User: The target is the BetI-type transcriptional repressor C-terminal domain-containing protein from Pseudomonas, possibly just one domain of it. The binder is a nanobody.

Target sequence: MGIEGFKATWQAQIPELSKRIKANWYRQLTAVSASPTPAAATEAALIAKGYLVGLLDAEAIDEPAASLLGGYLVHIEQDVMARLGSS

Starting nanobody: EVQLVESGGGLVQAGGSLRLSCVASGIISDNNLLAWYRQPPGNERDWVATIFGDYTNYADSVKGRFTVSRDNAKNTLYLQMNSLEPEDTATYYCWDKKRKIWGQGTLVTVSS

Folding the sequences together gives this model.
């Protein structure tokens, strides 16, 4: 599932996510999905994970929201790794 | 208006198992972010598990022992609790994040 699928499926579950945070999160997910190499994808995913931990620690999101966003990040990382491995 | 009703709580010996149910009066689907929380006596409500679609996640203290699942046809959320410990004693609540609704809770008491 790509970025547009994320917006249609997962975003509605986290209404407390501000417009600025949503935009930054989408930029982070895009950086992962558009990575040209496995190393770049791994680095982008770690940065996104760090951002997510920051949101949780700042109480901008709760544990269910963090679980949801983290789960989607894992799926995107797996998808990009599969794509890079098959080409 | 959707309501959530938990059931299946009770007294169980340490090492035992228990299955909790949370029945929704309205539709719950893969697009509903659902969670279990618990509130030990005299303590704050703590997150236990989350389910969204096929994705699940758990608090470290219950990982490997508890399993959350869902039956969309029955509008029911489940929590299978194995290898129960006295520290698992709490009132367990289900939560629908999008609708911002809680169930009434079901008490689980684990005796040694």
């Amino acid at each position: 599932m790509g970025i547009e699928g994320f917006k249609a499926t997962w975003q509605a579950q986290i209404p407390e996510l501000s417009k600025r945070i949503k935009a930054n999160w989408y930029r982070q997910l895009t950086a992962v999905s558009a990575s040209p190499t496995p190393a770049a994808a791994t680095e982008a995913a770690l940065i996104a994970k760090g951002y997510l931990v920051g949101l949780l620690d700042a109480e901008a999101i709760d544990e269910p929201a963090a679980s949801l966003l983290g789960g989607y990040l894992v799926h995107i990382e797996q998808d990009v790794m599969a794509r890079l491995g098959s080409s | 208006e959707v309501q959530l009703v938990e059931s299946g709580g009770g007294l169980v010996q340490a090492g035992g198992s228990l299955r909790l149910s949370c029945v929704a009066s309205g539709i719950i689907s893969d697009n509903n972010l659902l969670a279990w929380y618990r509130q030990p006596p005299g303590n704050e409500r703590d997150w236990v598990a989350t389910i969204f679609g096929d994705y699940t996640n758990y608090a470290d203290s219950v990982k490997g022992r508890f399993t959350v699942s869902r039956d969309n046809a029955k509008n029911t959320l489940y929590l299978q609790m194995n290898s129960l410990e006295p520290e698992d004693t709490a009132t367990y609540y289900c939560w629908d994040k999008k609708r911002k609704i809680w169930g009434q809770g079901t008490l689980v008491t684990v005796s040694s």

Where does the nanobody sit?

Advisor: On a mostly helical site that includes target residues T9, Q13, P64, S67 and L68, with acidic E16 and D62 in adjoining loops. All structures and binding effects here are computed, not measured. Numbering runs sequentially along each chain, without an antibody scheme. Each design mutates the parent sequence, meaning the best nanobody so far.

User: In the binder's CDR2, Y55 and N57 both touch and hydrogen-bond to target S67, and Y55 also covers G71. Does Y55->R/N57->V sacrifice binding strength?

Advisor: Yes, predicted strength falls sharply, and no reliable pose emerges. Valine cannot replace asparagine's side-chain hydrogen bond, though either mutation could be responsible.

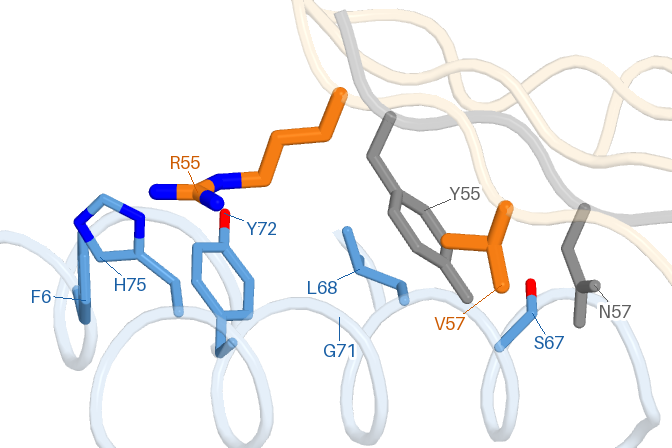
Y55->R/N57->V near target S67 and G71, with old side chains gray, new ones orange and target residues blue. The close-ups each come from a single predicted structure, whose polar contacts are dashed; the description keeps to bonds found in a majority of the models.

User: Binder A35 grazes target P64, K98 brushes target A12 and Q13, and K100 has no stable contact. Would A35->S/K98->T/K100->Y bind any differently from the parent sequence?

Advisor: Yes, much more weakly, by prediction. Its placement is uncertain, and such light contacts don't explain so large a loss.

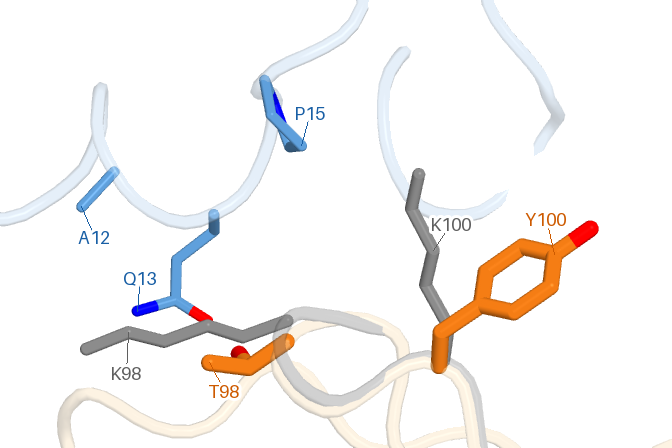
K98->T/K100->Y overlaid on the parent's pose, near target A12, Q13 and P15.

User: Binder G53 has no steady partner, Y55 meets target S67 and G71, and K97 in CDR3 forms salt bridges with target E16 and D62. Could G53->D/Y55->I/K97->Q boost affinity?

Advisor: No, predicted affinity drops steeply, with no dependable pose. Neutral glutamine cannot keep the salt bridges, a plausible cause that this combination doesn't isolate.

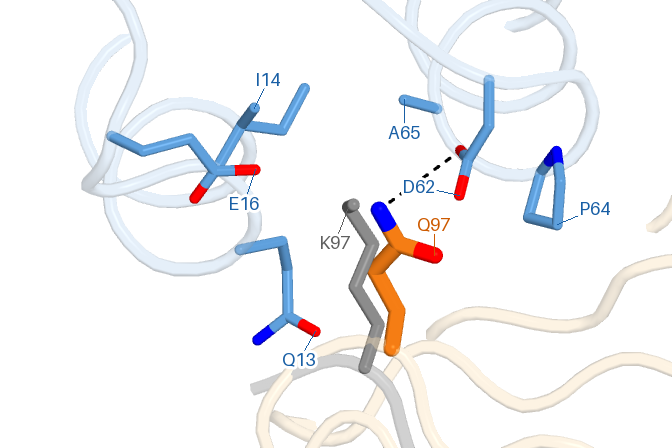
K97->Q beside target E16 and D62.

User: Binder T50 rests against target P64 and S67. Describe the binding consequence of T50->S.

Advisor: Decline. Predicted binding is weaker and the pose is unresolved. Serine lacks threonine's methyl group, which probably helps fill the space against this helix.

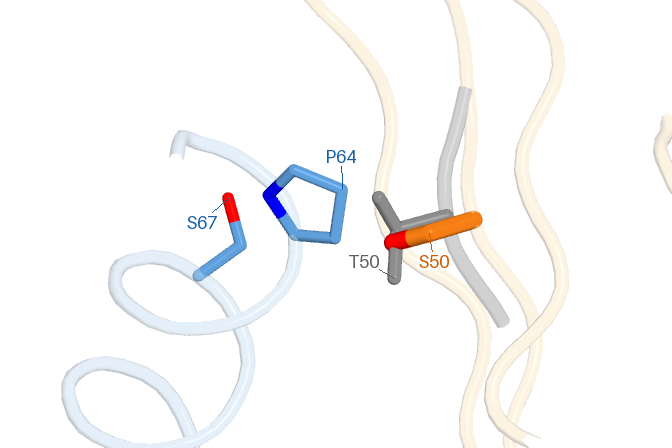
T50->S beside target P64 and S67.

User: Binder L33 in CDR1 nestles among target Q13, P64 and L68, its backbone hydrogen-bonding to Q13. True or false: L33->H would outperform the parent sequence.

Advisor: False, it is predicted to underperform badly. No trustworthy arrangement emerges, but a flat, polar ring probably suits the nonpolar proline and leucine less well than an aliphatic side chain does.

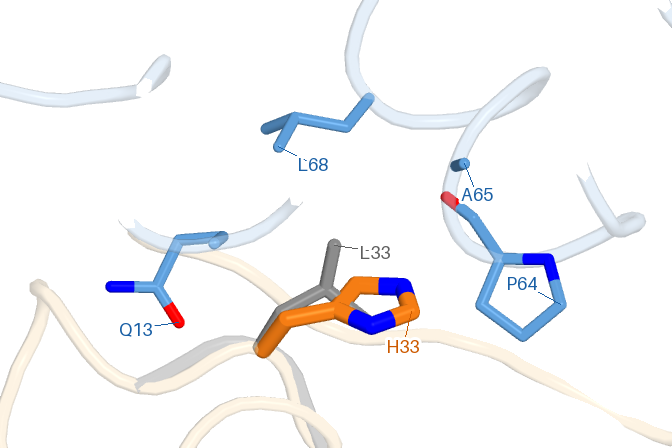
L33->H overlaid on the parent's pose, near target Q13, P64 and L68.

User: Binder N32 skims target Q13, while T50 and Y55 lie along target P64, S67 and G71. Quick question: does N32->Y/T50->Y/Y55->L make it bind better?

Advisor: No, it is expected to bind worse, and its contacts are uncertain. Tyrosine may be too bulky at position 50, although the other mutations could contribute.

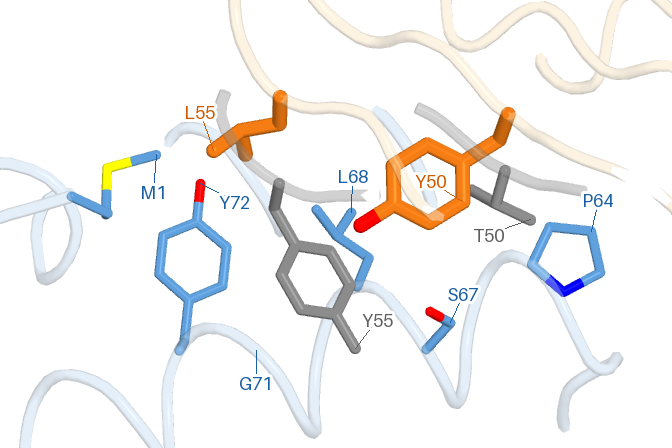
T50->Y/Y55->L near target P64, S67 and G71.

User: Binder N31 hydrogen-bonds through its backbone to target Q13. K97 touches target I14 and A65 and pairs with E16 and D62. Does N31->W/K97->S sacrifice binding strength?

Advisor: Yes, the predicted loss is large, and the pose is unclear. Removing the positive charge beside two acids is again a suspect, but so is the bulky tryptophan.

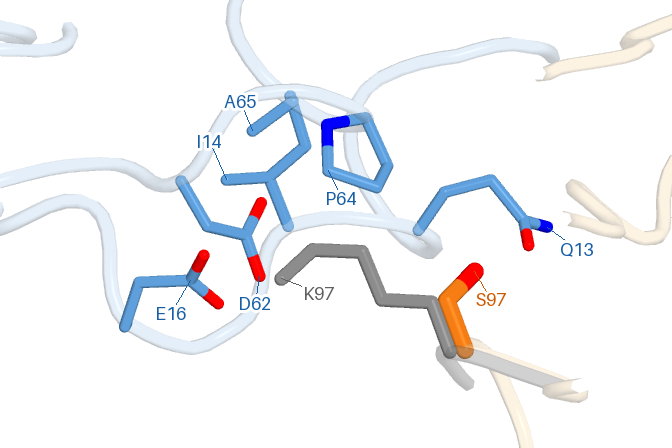
K97->S overlaid on the parent's pose, near target E16 and D62.

User: Binder L33 still contacts target Q13, P64 and L68, Y55 meets S67 and G71, and K97 pairs with the two acids. Would L33->I/Y55->I/K97->R bind any differently?

Advisor: Yes, more strongly in the prediction, so this becomes the parent sequence. Binder I33 keeps only the P64 contact, and I55 lies against target G71 and Y72. R97 retains the salt bridges to E16 and D62 without lysine's packing on I14 and A65. Arginine's broad charged group may span the acids better, but no mutation can take the credit alone.

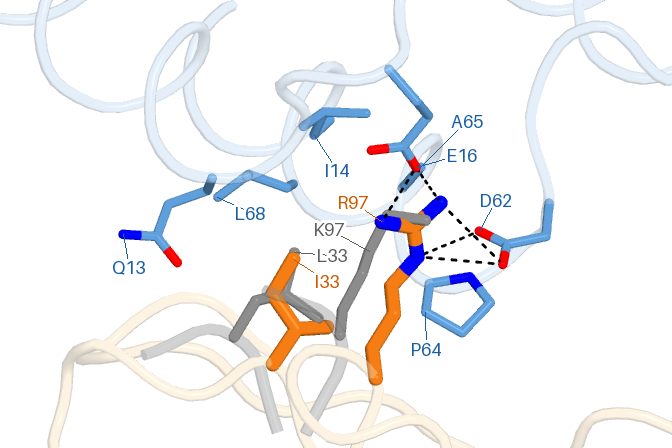
L33->I/K97->R near target Q13, E16, D62 and P64.

User: Binder N31 now only grazes target Q13, F52 presses against T9, Q13 and L68, and R97 bridges the acids. Could N31->S/F52->V/R97->S boost affinity?

Advisor: No, modelled binding is far weaker, with no settled placement. Losing an aromatic ring and a positive charge probably undermines two separate parts of the interface.

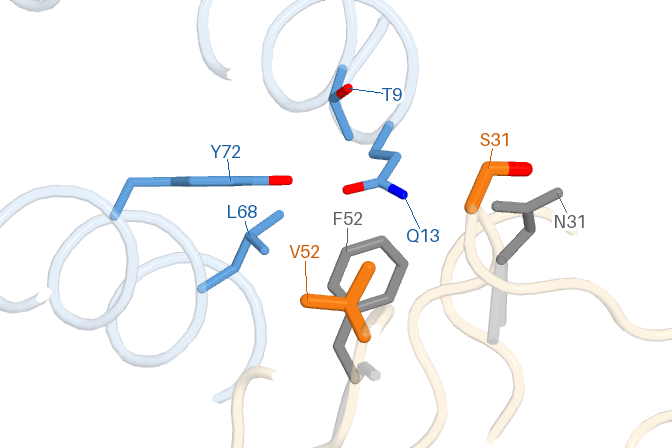
N31->S/F52->V near target T9, Q13 and L68.

User: Binder I33 touches target P64, T56 has no lasting contact, and R97 pairs with target E16 and D62. What does I33->L/T56->I/R97->E do to binding?

Advisor: Decline, and the predicted drop is large. L33 recovers its original contacts and I56 has no steady partner, while E97 puts negative charge beside both acids. Binder A35 gains packing on P64 and K100 a salt bridge to E16, but N57 loses its bond to S67 and W95 its packing on P64. Charge repulsion likely outweighs the gains.

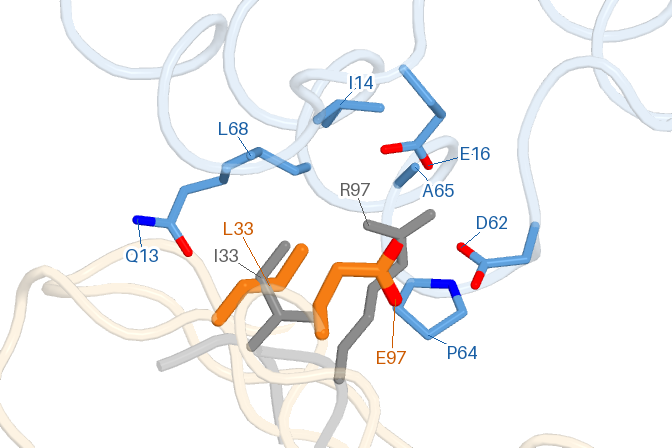
I33->L/R97->E near target Q13, E16, D62 and P64.

User: Binder F52 sits against target T9, Q13 and L68. True or false: F52->M would outperform the parent sequence.

Advisor: False, it falls far short in predicted binding and cannot be placed reliably. Methionine is hydrophobic too, which suggests that the ring's shape and rigidity matter.

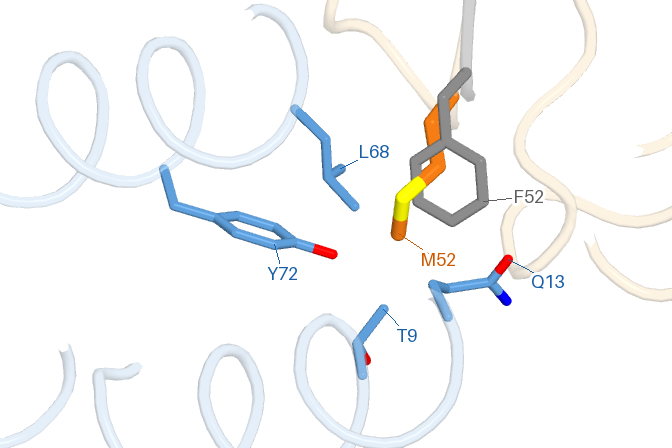
F52->M near target T9, Q13, L68 and Y72.

User: Neither I28 nor D30 in the binder's CDR1 contacts the target consistently. Quick question: does I28->T/D30->E make it bind better?

Advisor: Yes, predicted binding goes up greatly, and both mutations join the parent sequence. Neither new residue makes a steady contact, but binder I33 gains packing and a backbone hydrogen bond with target Q13. The loop may settle differently, though the contacts don't show why.

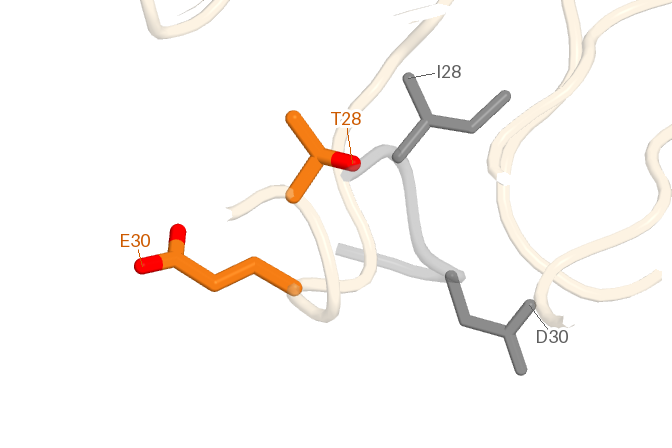
I28->T/D30->E, with no target residue close enough to draw.

User: Binder I33 now contacts target Q13, P64 and L68, and I55 meets G71 and Y72. Does I33->F/I55->P sacrifice binding strength?

Advisor: Yes, much of the computed strength is lost, and the geometry is uncertain. Phenylalanine may crowd position 33, or proline may distort CDR2.

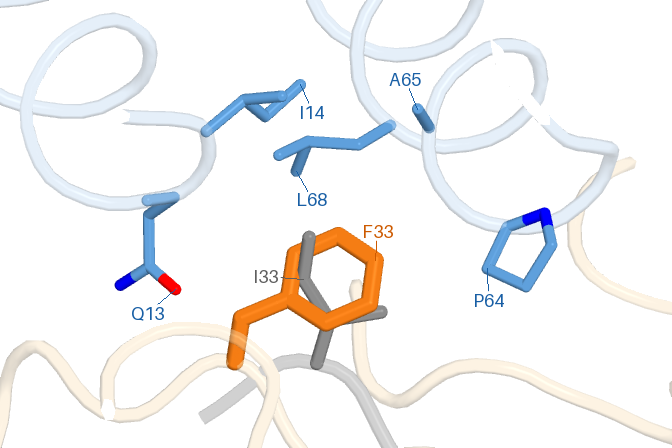
I33->F among target Q13, P64 and L68.

User: Binder G53 has no regular partner on the target. Would G53->E bind any differently?

Advisor: Yes, it is predicted to bind more strongly and becomes the parent sequence. E53 makes no steady contact either, but binder N32 gains a hydrogen bond to target Q13, and I55 reaches target H75. Replacing flexible glycine may steady CDR2 and help indirectly.

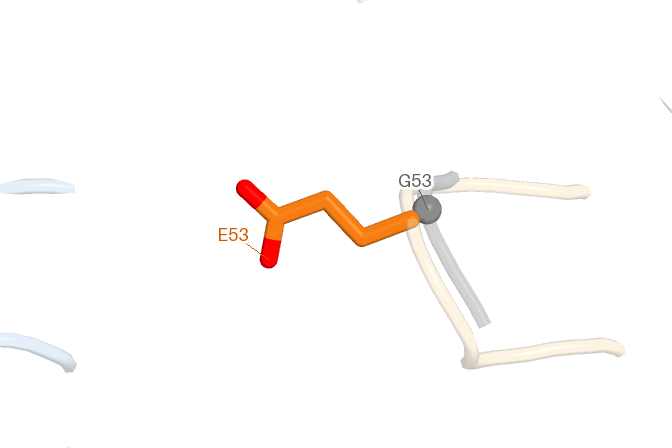
G53->E, with no target residue near enough to show.

User: Binder T50 still rests against target P64 and S67. Could T50->S boost affinity in this parent sequence?

Advisor: No, it again reduces predicted binding. S50 keeps P64 but loses S67, and binder N32 loses its bond to target Q13. The same outcome in two backgrounds supports a packing role for the methyl group.

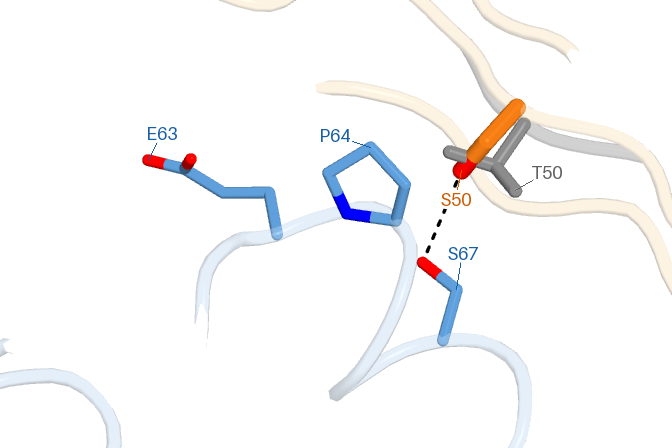
T50->S near target E63, P64 and S67.

User: Binder R97 bridges target E16 and D62 and hydrogen-bonds to the Q13 backbone, while K98 bonds to the backbone of target A12. What is the consequence of R97->D/K98->N?

Advisor: Decline. The modelled loss is severe, leaving no credible pose. Aspartate would probably repel the acids, and the shorter asparagine may not reach A12.

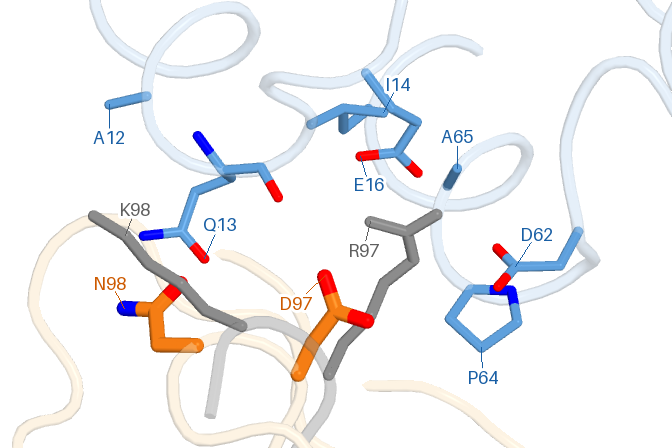
R97->D/K98->N overlaid on the parent's pose, near target A12, E16 and D62.

User: Take those same R97 and K98 contacts, plus binder T50 against target P64 and S67. True or false: T50->S/R97->Q/K98->R would outperform the parent sequence.

Advisor: False, it is predicted to do far worse, with no clear binding mode. T50->S is already unfavorable alone, and arginine at 98 apparently cannot make up for that and the charge lost at 97.

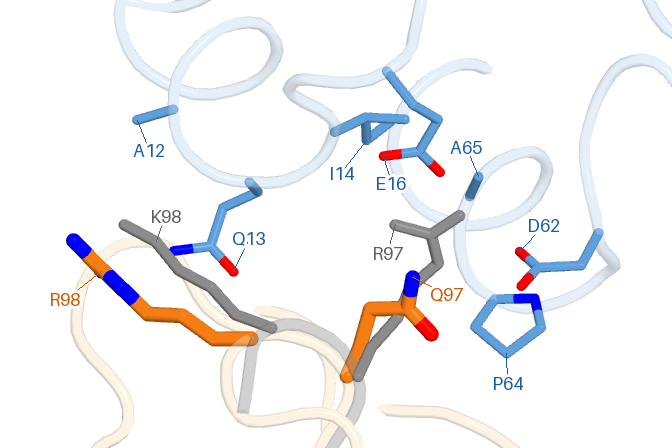
R97->Q/K98->R overlaid on the parent's pose, near target A12, E16 and D62.

User: Binder F52 still covers target T9, Q13 and L68. Quick question: does F52->L make it bind better?

Advisor: No, computed binding is much worse. L52 keeps Q13 and L68 but loses T9. Binder T50 gains a hydrogen bond to target S67, yet N32 loses its bond to Q13, and binder D54 and I55 both lose target H75. Leucine seems too small to stand in for the ring.

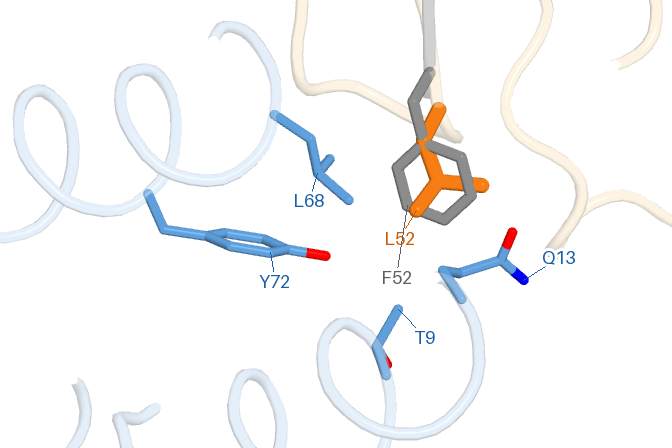
F52->L near target T9, Q13, L68 and Y72.

User: Which design is best overall?

Advisor: The one carrying I28->T/D30->E/L33->I/G53->E/Y55->I/K97->R. It is predicted to bind far better than the starting nanobody, with a confidently modelled interface.

Final sequence: EVQLVESGGGLVQAGGSLRLSCVASGITSENNILAWYRQPPGNERDWVATIFEDITNYADSVKGRFTVSRDNAKNTLYLQMNSLEPEDTATYYCWDRKRKIWGQGTLVTVSS

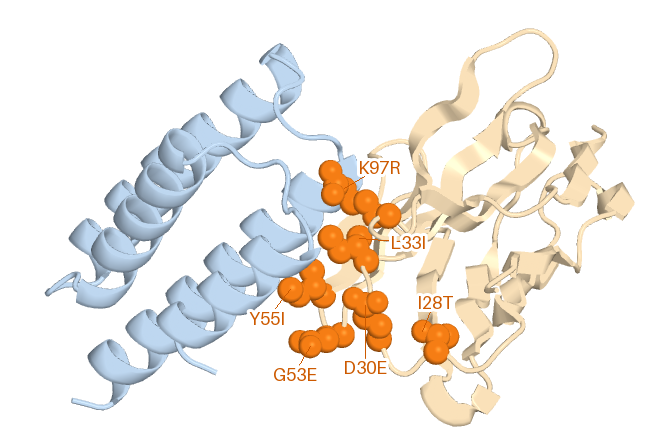
The whole final complex, with the target pale blue, the binder pale orange and side chains that differ from the start as orange spheres.

User: What does this target want from a binder?

Advisor: The predictions favor a positive charge at binder position 97, facing target E16 and D62, with arginine in the best design. They favor phenylalanine at 52 against target T9, Q13 and L68, an aliphatic side chain at 33, and threonine over serine at 50. Binder A35, Y37, W47 and W95 complete a largely nonpolar enclosure around target P64, while I55 lies along target G71, Y72 and H75.

Around this core, hydrogen bonds link binder N32 and the I33 backbone to target Q13, binder D54 to H75, binder N57 to S67, and binder K98 to the A12 backbone. Positions without direct contacts matter too: T28 with E30, and separately E53, are favored, perhaps because they shape the loops.

The predictions argue against methionine or leucine at 52 and histidine at 33. They also suggest avoiding neutral or acidic residues at 97, since every such design fares far worse, although each carries other mutations as well.